User: How can a nanobody cover an exposed patch of hydrophobic strand residues while also satisfying the charged loops around it? That is the problem posed by this site on a DUF3297 family protein from an unclassified Lysobacter.

Target: MTDAMPDRLSNDPRSKFYDEALLDRGIGVRFNGEDRTNIEEYCVSEGWVRVQVGRALDRRGQPMTMKIKGVVEPYLRAPEAE

Starting nanobody: QVQLVETGGGLVQPGGSLRLSCTASGFTSSLLFATWYRQAPGKQRELVAVILLKSDGTNYTDSVRGRFTISRDNTKNMVYLQMNSLKPEDTAVYYCNVDNDGSWGQGTQVTVSS

Predicted structure:
Amino acid sequence: MTDAMPDRLSNDPRSKFYDEALLDRGIGVRFNGEDRTNIEEYCVSEGWVRVQVGRALDRRGQPMTMKIKGVVEPYLRAPEAE
Amino acid sequence: QVQLVETGGGLVQPGGSLRLSCTASGFTSSLLFATWYRQAPGKQRELVAVILLKSDGTNYTDSVRGRFTISRDNTKNMVYLQMNSLKPEDTAVYYCNVDNDGSWGQGTQVTVSS
Repeated sequence: MTDAMPDRLSNDPRSKFYDEALLDRGIGVRFNGEDRTNIEEYCVSEGWVRVQVGRALDRRGQPMTMKIKGVVEPYLRAPEAE
Repeated sequence: QVQLVETGGGLVQPGGSLRLSCTASGFTSSLLFATWYRQAPGKQRELVAVILLKSDGTNYTDSVRGRFTISRDNTKNMVYLQMNSLKPEDTAVYYCNVDNDGSWGQGTQVTVSS
């Protein structure tokens, strides 16, 4: 399955859904028809994204996140042309 | 163009209450969440509260949990922060934001002092 995106993907290295090689290729996530840049994790089959809802860290050094339901369409970004 | 206007700040005694308001306009896309931040002099701006604009799910930083309540009025594009049991450490300029937009309003000053 060429260029298939996984059903669920996380950018948290401690998650079992972390995939460094895929993330390093550059991914995008379209949520409810709009590209979003602050997605920490998505799940297509369950229909949600987890978003970072600020740039401040909590007292434990972790960013605050919220899960939001909707239509998720992940994709691989095209390489930049030179 | 996104415009954010914060109101409702002021001088209040410890233990007092204030209600902040945020009006957001100029958006061209669906909004997902709104946030309140605060910044005390010489400190970094910190997240205070977040509300999801479709489900009304909320979350708070630990220092305000149980004292502050974020809410909204969909019919007027208004977001609110009810601040109860105010403490001197809550003194800051408070800013609202939507979807972590890069635009900021001027903020509203909250000063808690006897």

Model: Initially, the binder's Leu32, Phe33, Val50 and Leu52 cover the patch, while its Asp99 forms a salt bridge with target Arg36. Numbering is sequential along each chain, with no antibody scheme. All structures and outcomes here are computed, not measured.

User: With the starting design as the current lead, what does V50I in CDR2 do?

Model: It is predicted to destabilize the complex greatly. Val50 rests against target Val53 and Met66, and the mutant has no reliable placement. There may be no room for isoleucine's extra carbon.

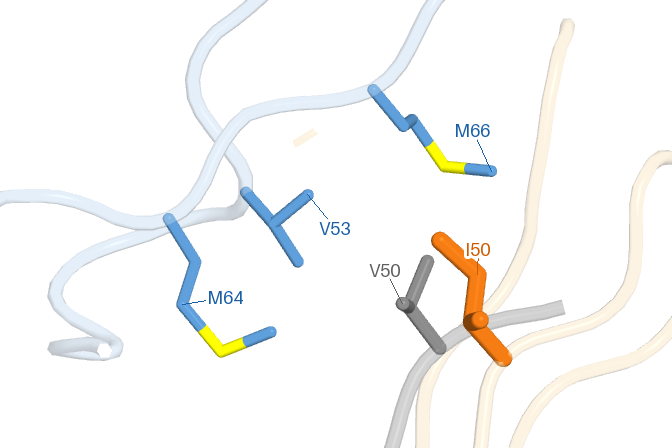
V50I beside target Val53, Met64 and Met66, with the old side chain gray, the new orange and target residues blue. Throughout, dashed lines are the polar contacts of just the one model drawn; the discussion ignores those that don't recur across predictions.

User: What about L32F and F33M in CDR1, with L52A and G57N in CDR2?

Model: Strong destabilization is predicted, with no dependable binding geometry. Three side chains covering target Phe31, Val51, Val53, Met66 and Ile68 change at once, so no single edit can be blamed.

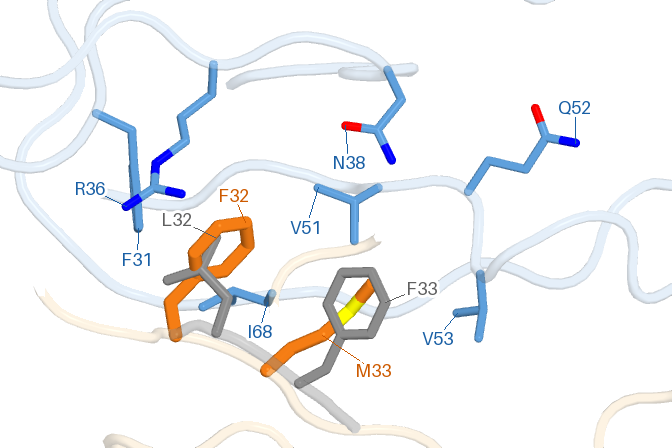
L32F and F33M near target Phe31, Arg36, Val51 and Val53.

User: And L32F alone?

Model: That is enough to destabilize the predicted complex severely. Leu32 nestles among target Phe31, Arg36 and Ile68. Phenylalanine is also hydrophobic, so its rigid, flat shape is a plausible cause.

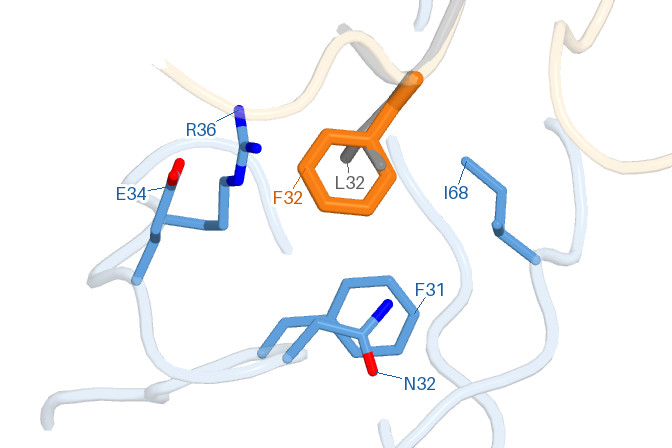
L32F overlaid on the lead's pose, near target Phe31, Arg36 and Ile68.

User: How does L32E fare with the CDR2 edits L52I, G57L and N59V?

Model: The set is predicted to destabilize the complex sharply, leaving its arrangement uncertain. Burying glutamate beside target Phe31 and Ile68 could be costly, though the binder's contacts with target Met64 and Met66 may also suffer.

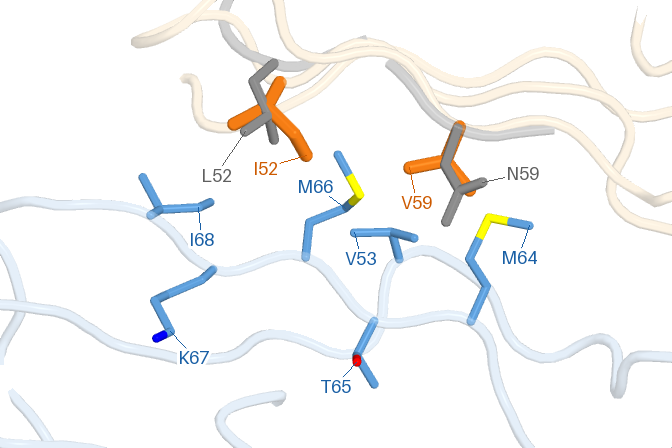
N59V and L52I overlaid on the lead's pose, near target Met64, Met66 and Ile68.

User: What happens with S29V and S30I in CDR1?

Model: The modelled complex is far less stable. Ser29 only grazes target Glu34, but Ser30 makes backbone hydrogen bonds with target Glu34 and Arg36. Branched hydrophobic residues might distort this polar edge, although their contacts are unresolved.

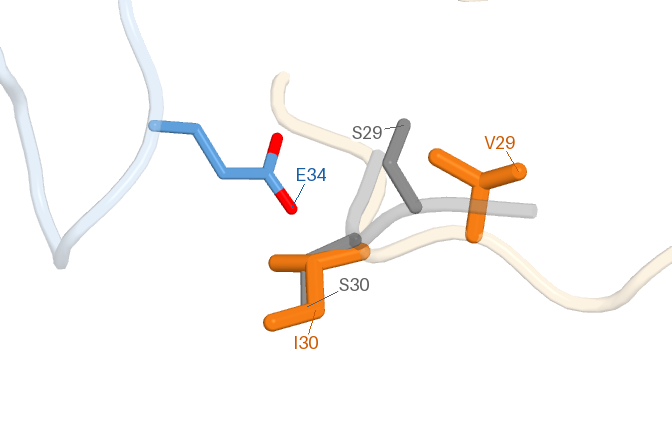
S30I and S29V overlaid on the lead's pose, near target Glu34.

User: Suppose S30D accompanies L32F?

Model: A large loss of stability is predicted. Aspartate might repel target Glu34, but L32F is already very damaging alone, so the effect of S30D is unknown.

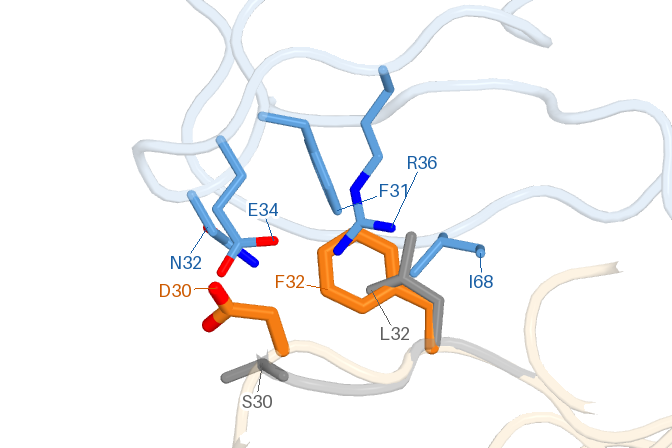
L32F and S30D overlaid on the lead's pose, near target Phe31, Glu34 and Arg36.

User: What about L32W with G57L?

Model: Together they are expected to destabilize the complex heavily, and no clear docking emerges. Tryptophan may crowd the space Leu32 fills, while replacing Gly57, which skims target Met66, could restrict the binder's backbone.

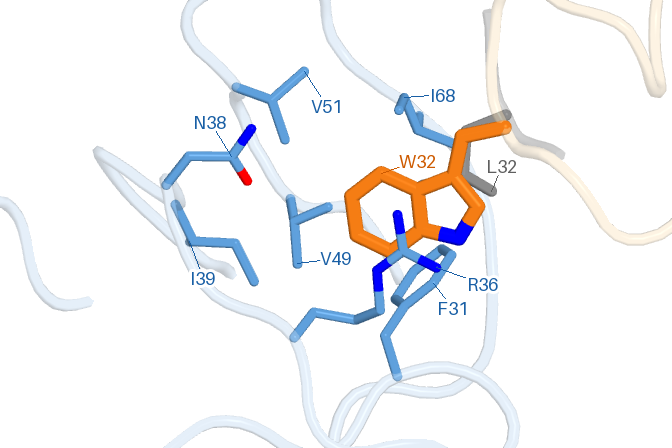
L32W near target Phe31, Arg36, Val51 and Ile68.

User: And L32V with T58K in CDR2?

Model: This pair is predicted to destabilize the complex. Valine may fall short of target Phe31 and Ile68, and lysine adds charge where Thr58 hardly meets target Met66. The mutant's placement is uncertain, and neither edit is isolated.

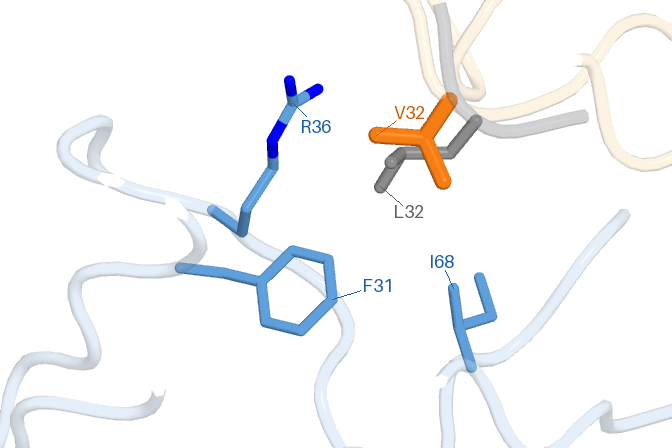
L32V near target Phe31, Arg36 and Ile68.

User: What does F33P do?

Model: Predicted stability falls steeply, with no trustworthy pose. Proline removes the ring lying on target Val51 and Val53, and may also bend CDR1.

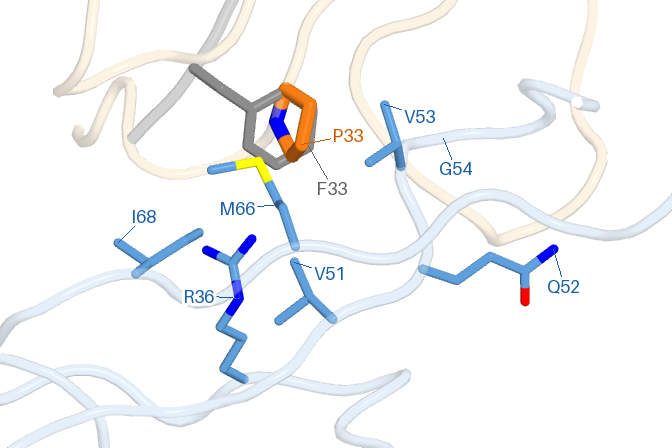
F33P near target Val51, Gln52 and Val53.

User: How about L32Y?

Model: Tyrosine destabilizes the modelled complex, though less than phenylalanine. Its ring probably fits poorly between target Phe31 and Ile68. No reliable contacts explain the milder penalty.

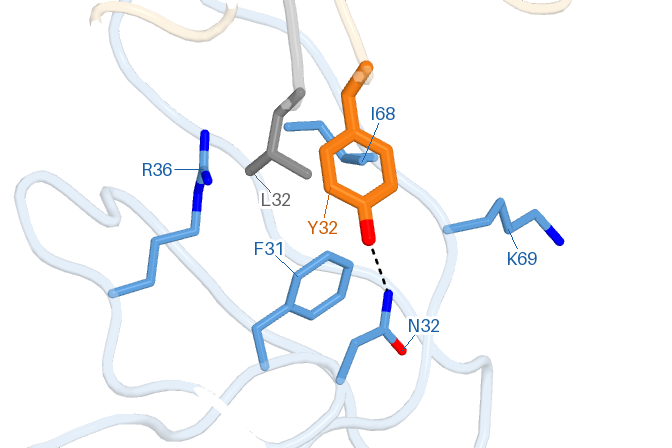
L32Y near target Phe31, Arg36 and Ile68.

User: And L32W by itself?

Model: It is predicted to destabilize the complex greatly, even without G57L. All three aromatic replacements trail leucine, suggesting that the space by target Phe31, Arg36 and Ile68 selects for shape.

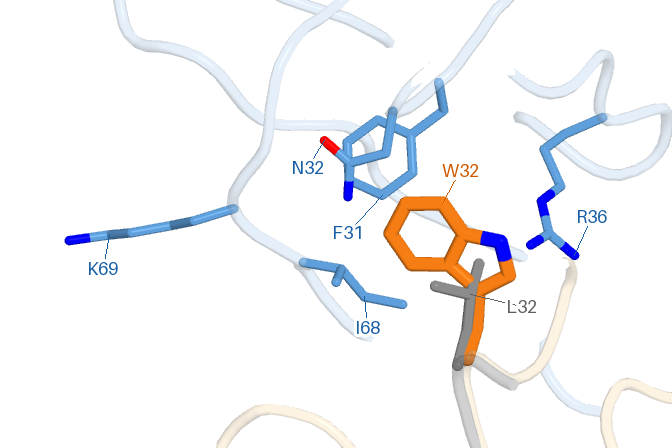
L32W overlaid on the lead's pose, near target Phe31, Arg36 and Ile68.

User: What follows from F33S?

Model: The prediction is a less stable complex, with no settled orientation. Like proline, serine presumably cannot replace the ring's coverage of target Val51 and Val53.

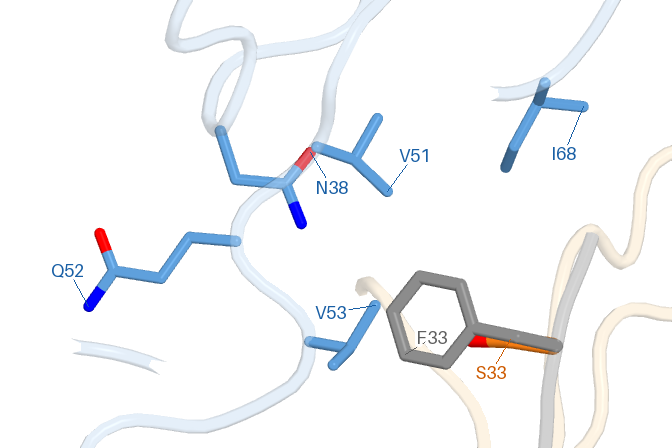
F33S overlaid on the lead's pose, near target Val51 and Val53.

User: What about L52Q?

Model: It is predicted to destabilize the complex. Gln52 keeps leucine's contacts with target Met66 and Ile68 and adds a hydrogen bond to the backbone of target Lys67. Binder Phe33 gains contact with target Met66 as binder Asn59 loses it, and binder Leu47 reaches target Ala56. These gains may not repay the cost of stripping water from an amide.

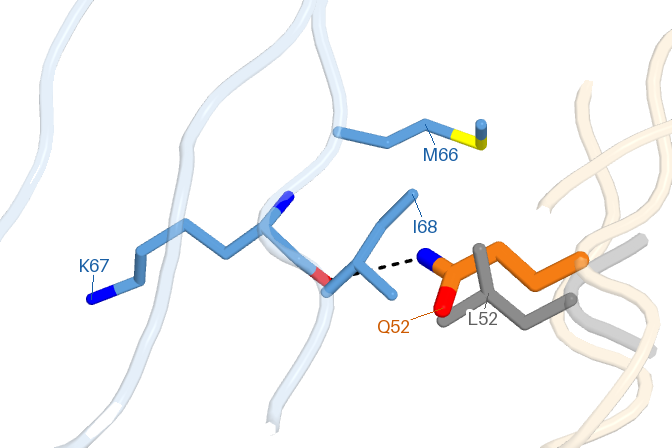
L52Q near target Met66, Lys67 and Ile68.

User: And K54V in CDR2?

Model: This edit is predicted to stabilize the complex, and the mutant becomes the current lead. Lys54 only brushes target Asn32, and Val54 only brushes target Ile68. Such faint contacts explain little, though a nonpolar residue may suit the patch's edge.

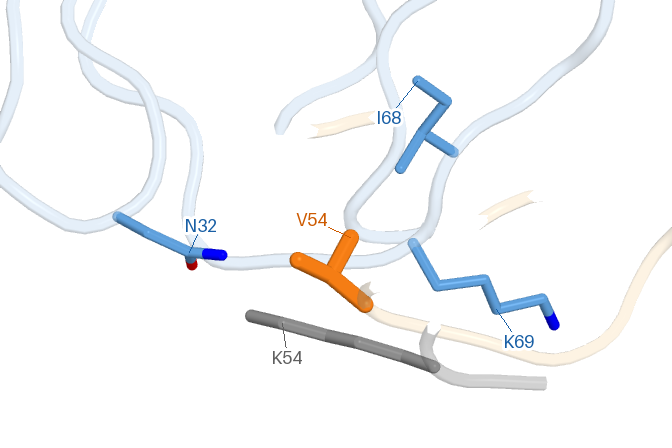
K54V near target Asn32, Ile68 and Lys69.

User: On that lead, what do S30W, L32D, V50F and L52W do?

Model: They strongly destabilize the predicted complex, so the lead keeps only K54V. No credible pose remains. Large rings may crowd target Val53, Met66 and Ile68, aspartate puts charge by target Phe31, and Ser30's hydrogen bond to target Glu34 is probably lost.

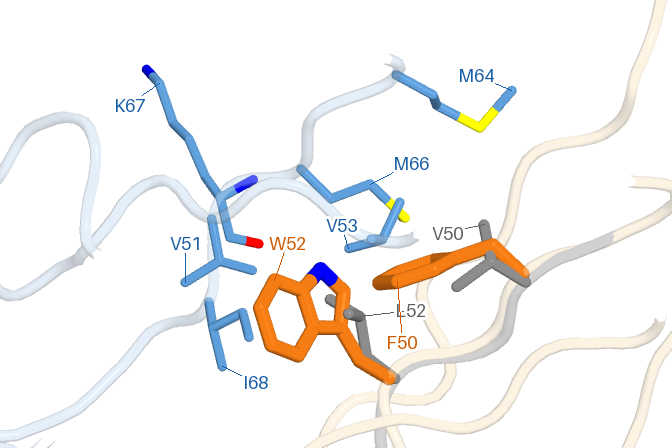
L52W and V50F overlaid on the lead's pose, near target Val53, Met66 and Ile68.

User: What about S29Q with N59M?

Model: Stabilization is predicted, and both edits join the current lead. Where serine hardly reaches the target, Gln29 hydrogen-bonds to the backbone of target Asp35 and lies against target Arg36. Met59 retains asparagine's contacts with target Met64 and Met66 and adds target Val53. Longer reach may help at either position.

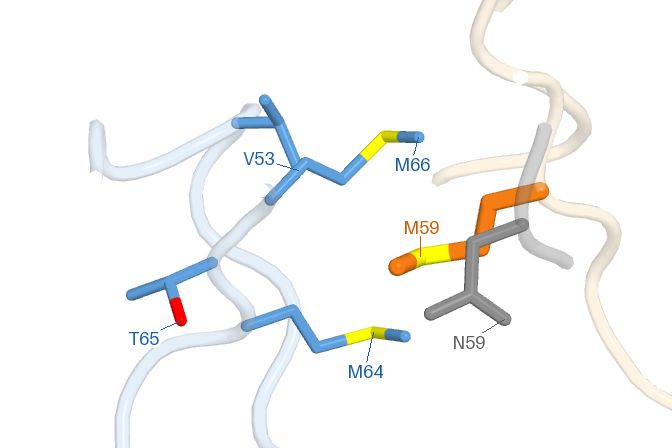
N59M near target Val53, Met64 and Met66.

User: And S55G and M59L in CDR2, with N100D and G102D in CDR3?

Model: The combination is predicted to stabilize the complex, and all four edits are kept. Gly102 has no lasting contact, whereas Asp102 forms a salt bridge with target Arg55. Asn100 hydrogen-bonds to the backbones of target Gln52 and Gly54. Asp100 keeps the latter bond and meets target Arg55 through packing and a backbone hydrogen bond.

Leu59 stays on target Met64 and Met66 but leaves Val53, and Gly55 gives up serine's faint contacts with target Ile68 and Lys69. Binder Leu47 and Val54 settle against target Gly54 and Ile68, respectively, while binder Asp62 loses its salt bridge to target Arg59. Engaging Arg55 plausibly outweighs the losses, but no mutant isolates it.

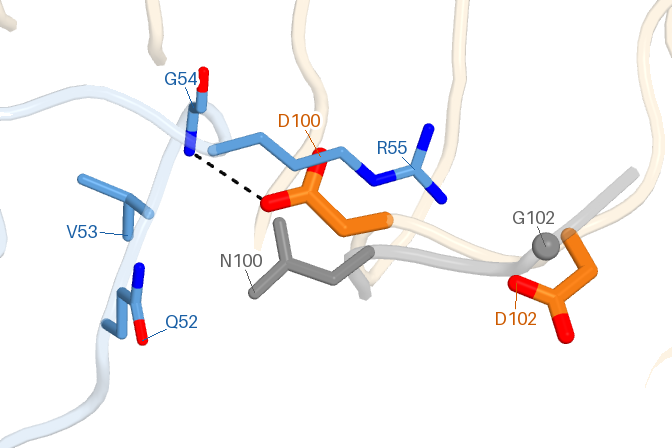
N100D and G102D near target Gln52, Gly54 and Arg55.

User: Which design is best overall?

Model: The current lead, whose complex is predicted to be far more stable than the starting one, with a confidently modelled interface. Relative to the start, it carries S29Q, K54V, S55G, N59L, N100D and G102D.

Final nanobody: QVQLVETGGGLVQPGGSLRLSCTASGFTQSLLFATWYRQAPGKQRELVAVILLVGDGTLYTDSVRGRFTISRDNTKNMVYLQMNSLKPEDTAVYYCNVDDDDSWGQGTQVTVSS

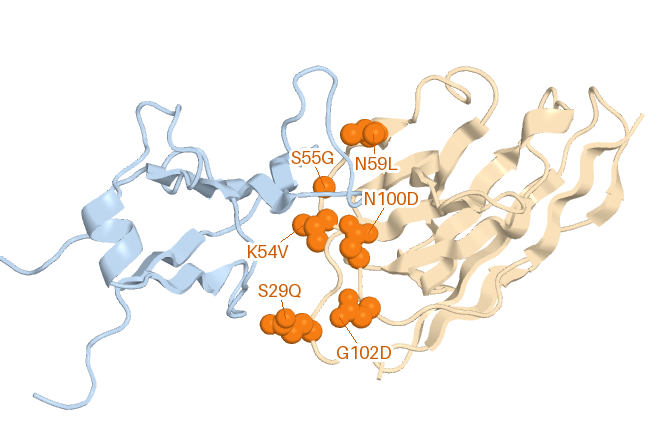
The final complex, with the target pale blue, the binder pale orange and side chains that differ from the start as orange spheres.

User: What does this target want from a binder?

Model: The predictions favor a closely fitted hydrophobic center: binder Leu32 against target Phe31, Arg36 and Ile68, Phe33 over target Val51 and Val53, and Val50 and Leu52 around target Met66. Valine at binder position 54 and leucine or methionine at 59 extend that surface.

At the rim, they favor polar partners: binder Gln29 and Ser30 along the target's Glu34 to Arg36 loop, Asp99 paired with target Arg36, and an acidic CDR3 beside target Arg55. Support for the new rim residues and for position 59 comes only from combined edits.

They disfavor aromatic rings at binder position 32, proline or serine at 33, extra bulk at 50, glutamine at 52, and branched hydrophobic residues together at 29 and 30.